A short β-strand lying beside a helix gives a binder plenty of grease to cover: methionine and leucine on the strand, leucines and an alanine on the helix. Around that grease sit acidic side chains, which attract positive charge but are costly to bury without a partner. A binder here has to be oily in the middle, charged at the edges, and exact about where one gives way to the other.

The target is N-acetylmuramoyl-L-alanine amidase from Prevotella communis, possibly just one domain of it. Every structure and every verdict on binding below is computed; nothing was measured in a laboratory.

Target sequence: MRHIKYIIINDSMPEVSRGKSSNIRIDNLGYHYVINSQGEMLNPIDVSNPANLTLETRNLKPETKHLKPQEVERLNACSIGVKYNGKLSDPRLRPLLLALLNELHQYYPEVTILAKSEYDRYHVRVRKDMNQLRRELSDMI

The starting binder is a 72-residue miniprotein: MRRLRIPLDDFDDDDDDDDDDGDRGRDYVVRFPNPDTIEVYSDAPLTPASRRFLRLAIRVLRTLRRLRRRAR

This is the structural model for those sequences.
């Protein structure tokens, strides 16, 4: 079993489809679990395999540093990826996200739960909404 | 796509870690229409990977039920 240090949540809004369903699926394929906007849960990658959190995170401004390929590979090797296709505040979807994270935390009790936007080698930014999520999860455990 | 209802007590806790690729998990869609029901949509056969996913899904349902009780 891989040694898991992180659960990485990508809560970025999916881009509007440009007419090909394969593009939508590619956006989801880098993550072990997906919660889509209709409240469905999918498992595109088995947990025995590394995540694929590359490339789509590279909208950074020139003043920020990109992760080197080896750093991305290490992150993918030690992470569980969760794609969440809704707002963190959505009262219909948030309970499902919390439940999934609660169960993943049972399997990986030492993980740090981060949004993808909070993971940056040089600009680690704590999001207030993510702190609320992590606090709520801690109260459930 | 077929709808399956899986009783909560039918899953074995077997750790079969055969090196099946993660793409097989894409073939399973799980919905939680209410706190007592899992709906599973798949045309694919069960594999060790999809069994792990469905086992997790059952645990997720149990936690959703707990959250519903606290919301009363």
């Amino acid at each position: 079993m891989r040694h898991i240090k992180y659960i990485i949540i990508n809560d970025s809004m999916p881009e509007v489809s440009r007419g090909k369903s394969s593009n939508i699926r590619i956006d989801n394929l880098g993550y072990h679990y997906v919660i889509n906007s209709q409240g469905e849960m999918l498992n595109p990658i088995d947990v025995s395999n590394p995540a694929n959190l590359t490339l789509e995170t590279r909208n950074l401004k020139p003043e920020t540093k990109h992760l080197k390929p080896q750093e991305v590979e290490r992150l993918n090797a030690c992470s569980i990826g969760v794609k969440y296709n809704g707002k963190l505040s959505d009262p219909r979807l948030r309970p499902l996200l919390l439940a999934l994270l609660n169960e993943l935390h049972q399997y990986y009790p030492e993980v740090t739960i981060l949004a993808k936007s909070e993971y940056d080698r040089y600009h680690v930014r704590v999001r207030k909404d993510m702190n609320q999520l992590r606090r709520e999860l801690s109260d459930m455990i | 796509m077929r709808r399956l209802r899986i009783p909560l007590d039918d899953f074995d806790d077997d750790d079969d870690d055969d090196d099946d690729d993660g793409d097989r998990g894409r073939d399973y869609v799980v919905r939680f229409p209410n706190p007592d029901t899992i709906e599973v949509y798949s045309d694919a056969p069960l594999t060790p990977a999809s069994r792990r996913f469905l086992r997790l899904a059952i645990r997720v349902l149990r936690t959703l039920r707990r959250l519903r009780r606290r919301a009363r």

Its second strand, V29 to R31, runs along the target's E40 to L42, with a backbone hydrogen bond from V30 to M41. Its second helix carries most of the contacts, through A49, R52, F53, L56, R59, V60, T63, L64 and L67. Each variant below is built on the incumbent, the best predicted binder so far, and its changes are kept only if it is predicted to bind better.

The first variant makes four changes on that helix: A49→E, F53→Y, L64→G and L67→A. In the starting design, A49 sits against the target's D46, F53 covers Y33, M41, L42 and N43, L64 covers P95, L96 and A99, and L67 reaches P95 and M140. Together the changes are predicted to be severely damaging, and the model no longer settles on a reliable pose. Two greasy side chains shrink and an acid arrives beside the acidic D46, which probably hurts, though the changes can't be separated.

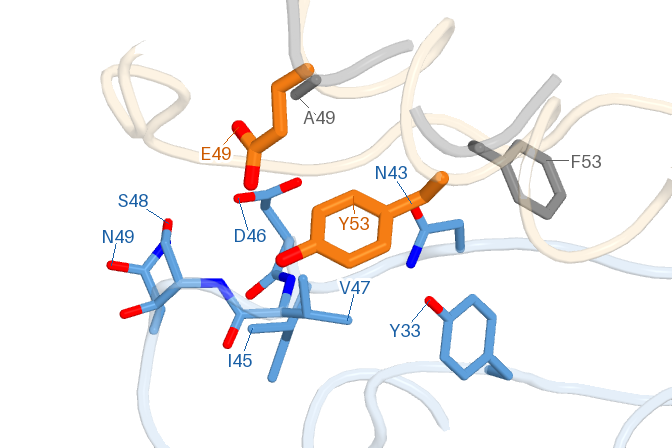
F53→Y and A49→E, with the variant laid onto the earlier design's pose: old side chains gray, new ones orange, and target residues, including Y33, N43 and D46, blue. Only one of the repeated predictions is pictured each time, with dashes for its possible hydrogen bonds; the discussion ignores those that don't recur across predictions.

Next come Y28→M and L67→M. Y28 only grazes M41, L42 and N43, while L67 touches P95 and M140. This pair is a better predicted binder and becomes the incumbent. M28 grazes the same residues as before, but M67 now also covers L98 and A99. A longer, flexible, greasy side chain plausibly suits this patch, although the two changes share the credit.

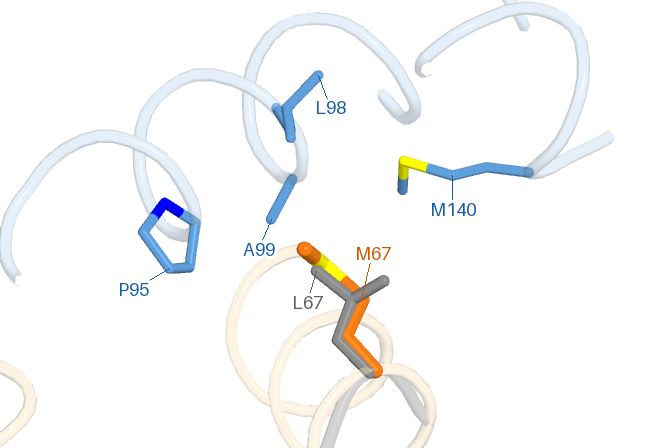
L67→M beside the target's P95, L98, A99 and M140.

R31→N and V60→F follow. R31 lies against E40, and V60 nestles against A99, L100 and E103. The variant is far less likely to bind, by the model, which gives no trustworthy pose. Losing a positive charge near E40 and forcing a bulkier ring in at 60 are both plausible causes.

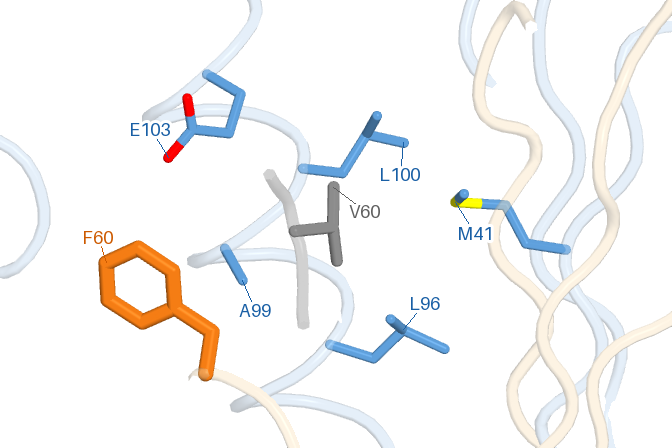
V60→F near the target's M41, A99, L100 and E103, with the variant laid onto the earlier design's pose.

V29→Y and F53→H change the strand and the helix together. V29 touches E40 and L42; F53 still covers Y33, M41, L42 and N43. The prediction is a large loss, yet both new residues keep those contacts and V30 even gains one with M41. The contacts don't explain the drop; histidine's added polarity in a greasy spot is one possible cause.

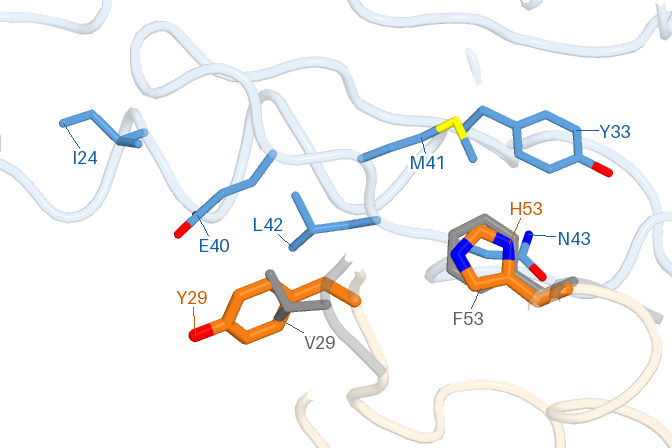
F53→H and V29→Y near the target's Y33, E40, M41, L42 and N43.

Another four-way variant combines R52→Q, F53→Y, L64→I and M67→F. R52 forms a salt bridge with D46, and the other three are the greasy contacts already described, M67 now included. It is a much poorer predicted binder. Q52 loses the salt bridge, I64 and F67 both let go of P95, and contacts from A49 and L56 disappear too. Y53 keeps all of F53's neighbors and adds side-chain hydrogen bonds to the backbone of M41 and L42, but that doesn't rescue the set. Loss of charge pairing at D46 probably contributes.

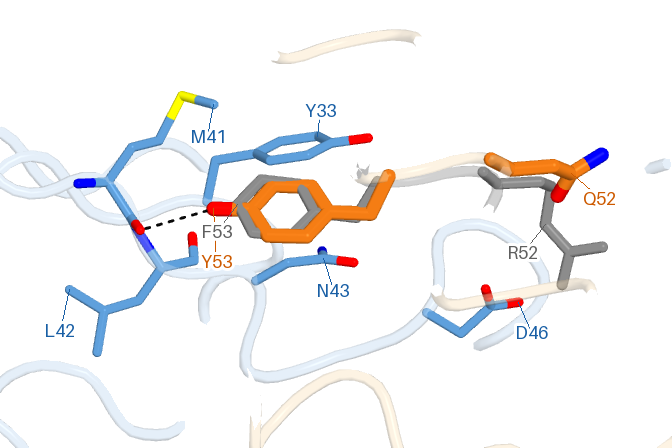
F53→Y and R52→Q near the target's Y33, M41, L42, N43 and D46.

V29→Y returns, this time with F53→N. The old residues touch E40 and L42 from the strand, and Y33, M41, L42 and N43 from the helix. Binding is predicted to be far worse. Y29 holds its contacts, but N53 reaches only N43, with a hydrogen bond, and the binder shifts in its pose. A small polar side chain likely can't replace the ring over the greasy residues.

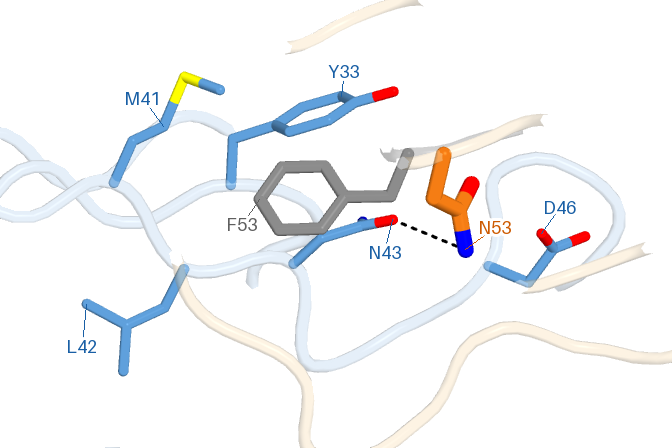
F53→N near the target's Y33, M41, L42, N43 and D46.

The next variant pairs F53→Q with A57→W. F53 has its usual four neighbors, while A57 merely brushes M41. The model calls the result a poorer binder, by a plain margin. W57 does cover Y33, M41 and L100, but Q53 keeps only N43, and A49, R52 and L56 lose contacts, including the salt bridge to D46. The large new ring may be displacing its neighbors.

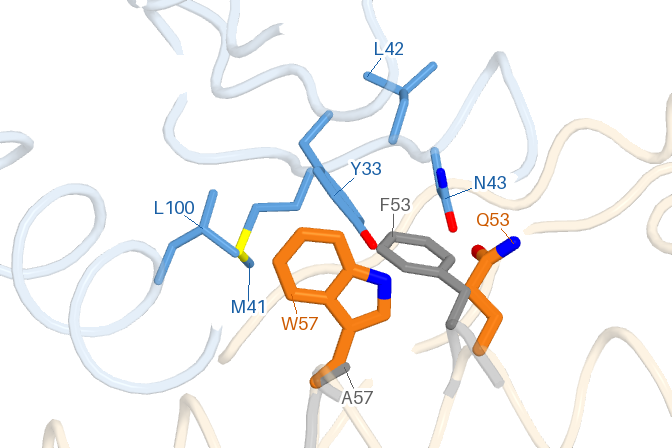
F53→Q and A57→W near the target's Y33, M41, L42, N43 and L100.

G22→Y, V30→K, F53→Q and R59→K come as a set. G22 touches nothing steadily, V30 has its backbone hydrogen bond with M41, F53 covers its greasy group, and R59 lies against E103. The combination is predicted to be severely damaging. K30 keeps the backbone bond and K59 gains a hydrogen bond to Y107, but Q53 again holds only N43. Swapping grease for polarity at 53 is a likely part of the cost.

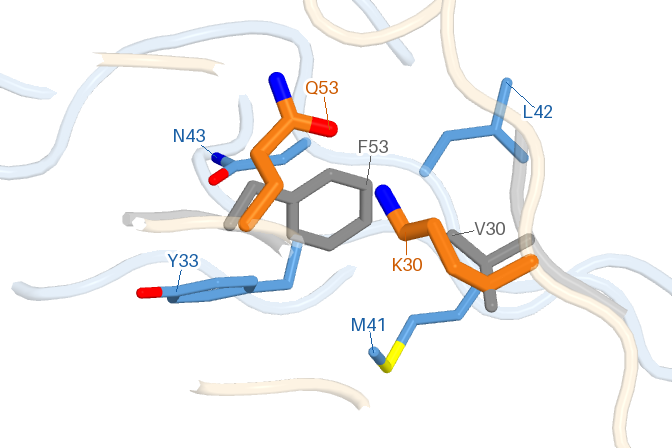
V30→K and F53→Q near the target's Y33, M41, L42 and N43.

R26→W and F53→S are next: R26 has no steady contact, and F53 is the same central ring. By the model, this variant is much less likely to bind. W26 finds P44, but S53 is left with N43 alone, the pose shifts, and L56 loses L100. Serine is probably too small and too polar to fill the space.

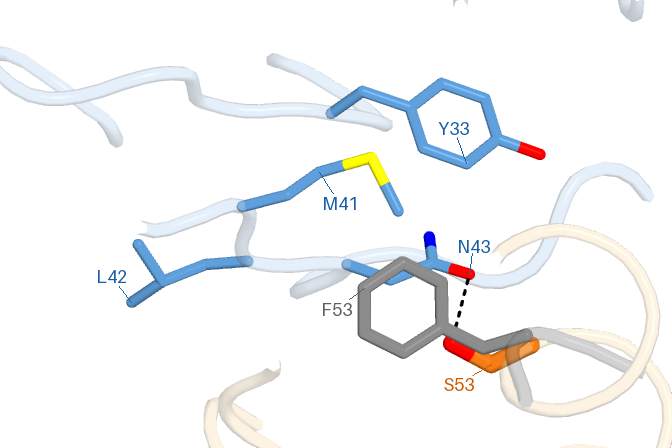
F53→S near the target's Y33, M41, L42 and N43.

One variant changes four contact residues: R52→S, F53→V, L56→N and L64→F. They supply the salt bridge to D46, the ring over M41 and L42, the contact with Y33 and L100, and the cover over P95, L96 and A99. A large predicted loss follows, with no pose the model trusts. Removing the charge at 52 and putting a polar group at 56 plausibly both count against it.

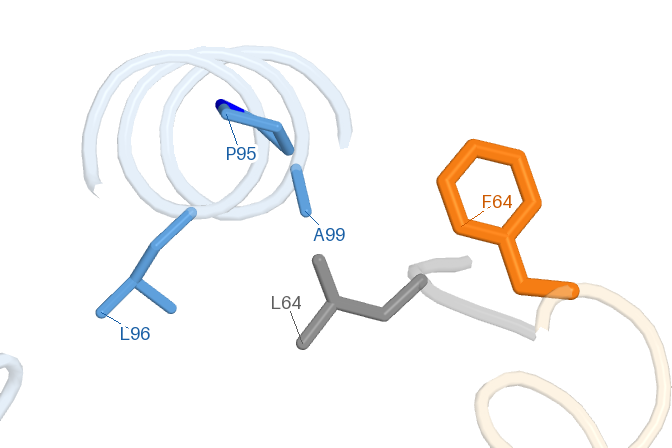
L64→F near the target's P95, L96 and A99, with the variant laid onto the earlier design's pose.

R52→Y, F53→S, R59→K and V60→L again alter the helix, replacing the salt bridge to D46, the central ring, the contact with E103 and the small side chain against A99, L100 and E103. This is a far poorer predicted binder, and its pose can't be relied on. The lost charge and the lost ring are reasonable suspects, but nothing isolates them.

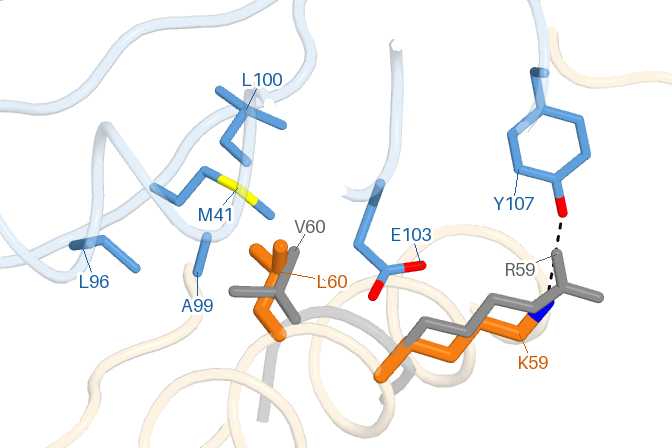
V60→L and R59→K near the target's M41, L96, A99, L100, E103 and Y107.

R31→H and A57→W follow. R31 rests against E40, and A57 brushes M41. They are predicted to bind worse, though not drastically so. H31 makes only fleeting contacts, and W57 again covers Y33, M41 and L100 while the salt bridge from R52 to D46 disappears. As before, the bulky ring may come at its neighbors' expense.

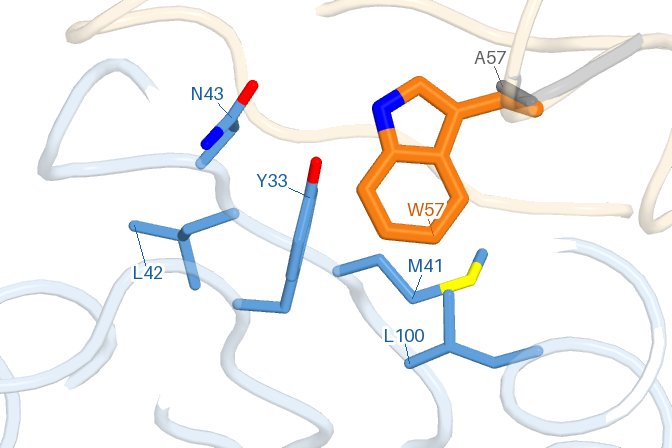
A57→W near the target's Y33, M41, L42, N43 and L100.

R52→K, F53→Y, A57→S and R66→F test a gentler mix. R52 and R66 form salt bridges with D46 and E103, F53 covers its four neighbors, and A57 brushes M41. Even so, the prediction is a large loss. K52 keeps its salt bridge and Y53 keeps its contacts, but F66 touches nothing steadily. Giving up the charge pair with E103 is a plausible cost.

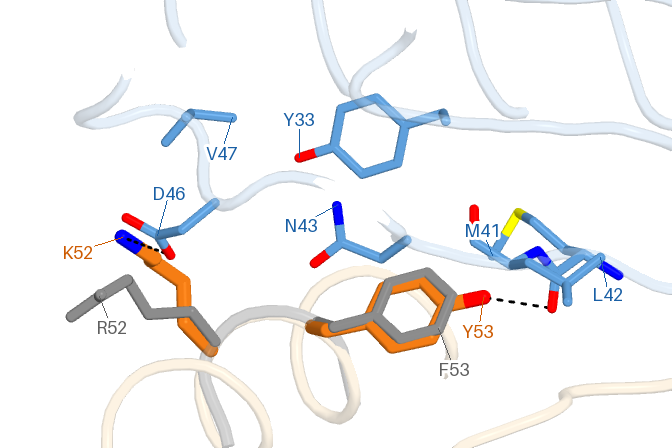
F53→Y and R52→K near the target's Y33, M41, L42, N43, D46 and V47.

F32→T and R59→L come together. F32 covers M41 and L96, bridging strand and helix, and R59 sits against E103. The pair is predicted to be strongly damaging. T32 barely grazes G39, while L59 still touches E103 but without a positive charge. Losing the greasy ring at 32 probably matters.

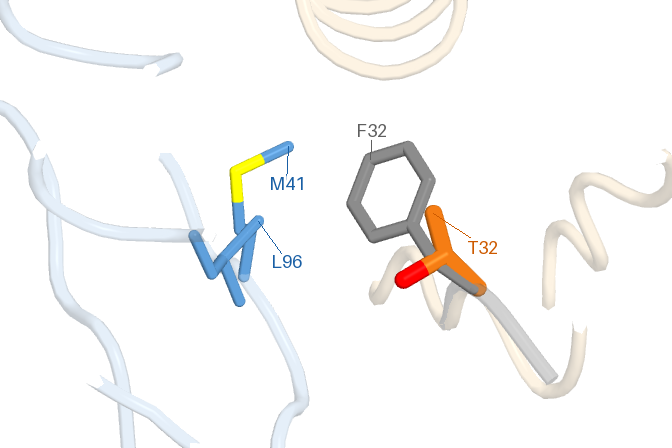
F32→T near the target's M41 and L96.

Now D27→G, L56→F, R65→H and R68→H. Only L56 has steady contacts, with Y33 and L100. The model rates this variant the better binder, and it becomes the incumbent. F56 keeps both neighbors and adds E103 and L104, though V60 loses L100. A larger aromatic side chain likely covers more here, but the other three changes may contribute.

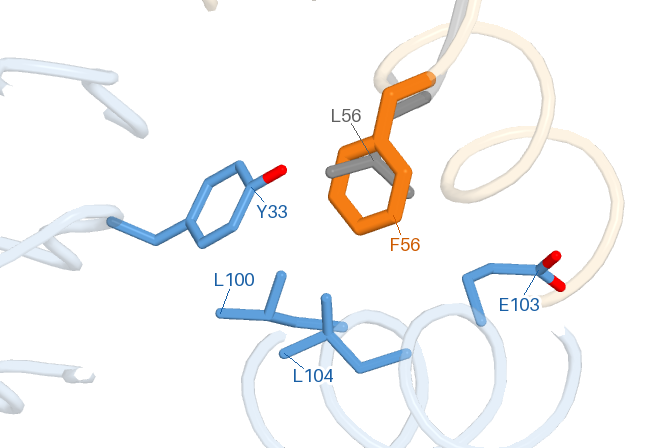
L56→F near the target's Y33, L100, E103 and L104.

D19→G, D20→Q, R24→S and L64→A follow. The two aspartates touch nothing steadily, R24 forms a salt bridge with E40, and L64 covers P95, L96 and A99. Binding is predicted to be far worse. S24 finds hydrogen bonds to the backbone of N43 and P44, but the charge pair is gone, and A64 is probably too short to cover the helix.

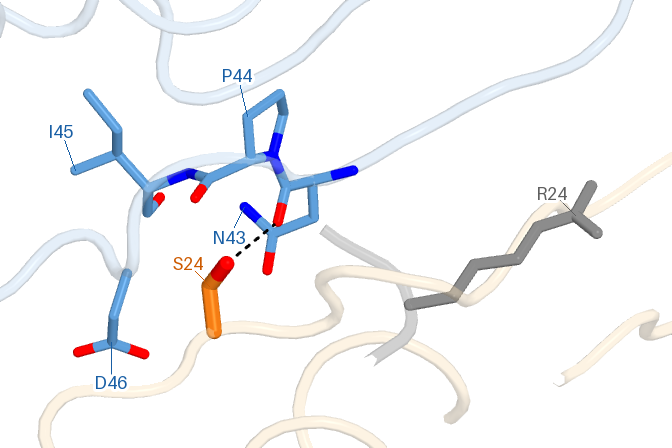
R24→S near the target's N43, P44, I45 and D46, with the old binder laid onto the new pose.

E39→D and A44→G both lie away from the target, with no steady contact. They are predicted to be tolerated, with essentially no change, so the incumbent stays. V30 picks up a contact with M41, without visible benefit.

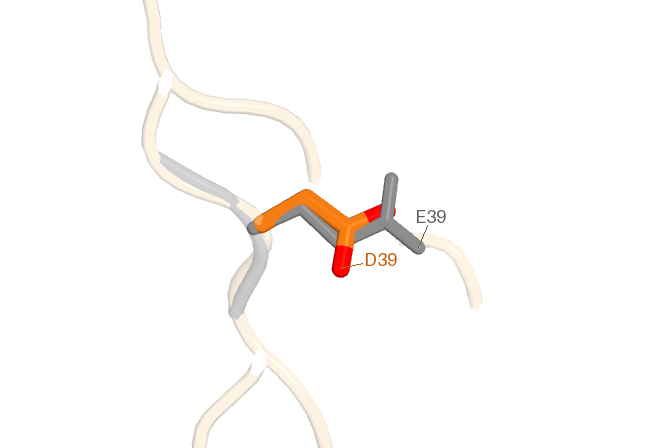
E39→D, with no target residue close enough to be drawn.

The last variant has A57→D and M67→Q. A57 brushes M41, and M67 covers P95, L98, A99 and M140. It is far less likely to bind, by the model, and the pose becomes unreliable. Placing a charge and a polar amide against greasy residues is the likely problem.

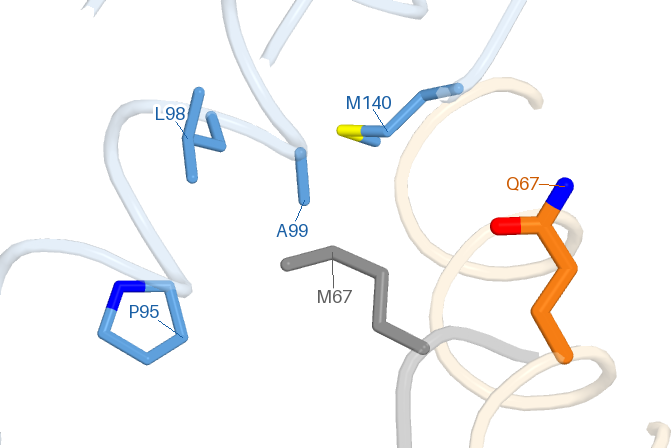
M67→Q near the target's P95, L98, A99 and M140, with the variant laid onto the earlier design's pose.

The overall best is therefore the starting design with Y28→M, L67→M, D27→G, L56→F, R65→H and R68→H, a large predicted gain over the start: MRRLRIPLDDFDDDDDDDDDDGDRGRGMVVRFPNPDTIEVYSDAPLTPASRRFLRFAIRVLRTLHRMHRRAR

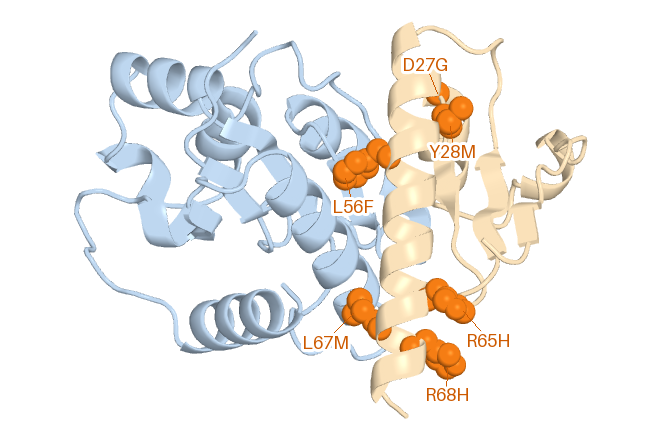
The whole final complex, target pale blue and binder pale orange, with the side chains that differ from the start shown as orange spheres.

What the predictions favor is a greasy helix face with charged edges. At 53, keep phenylalanine over Y33, M41, L42 and N43: every replacement tried sits in a losing variant, even tyrosine, though always alongside other changes. At 56, a large aromatic looks best, and at 67, a long, flexible methionine; both arrived with companions. Leucine at 64 and valine at 60 are worth keeping, since larger, smaller or reshaped side chains there appear only in losing sets. Phenylalanine at 32 helps link strand and helix.

Around that core, the target's acids call for positive charge: arginine at 24 and 31 for E40, at 52 for D46, and at 59 for E103. Lysine at 52 keeps the salt bridge, but its one trial can't show whether it is an equal substitute. Avoid polar groups in the greasy center, and be wary of a big ring at 57, where tryptophan gains contacts in two losing variants. A new contact, on these predictions, is worth little if its neighbors lose theirs.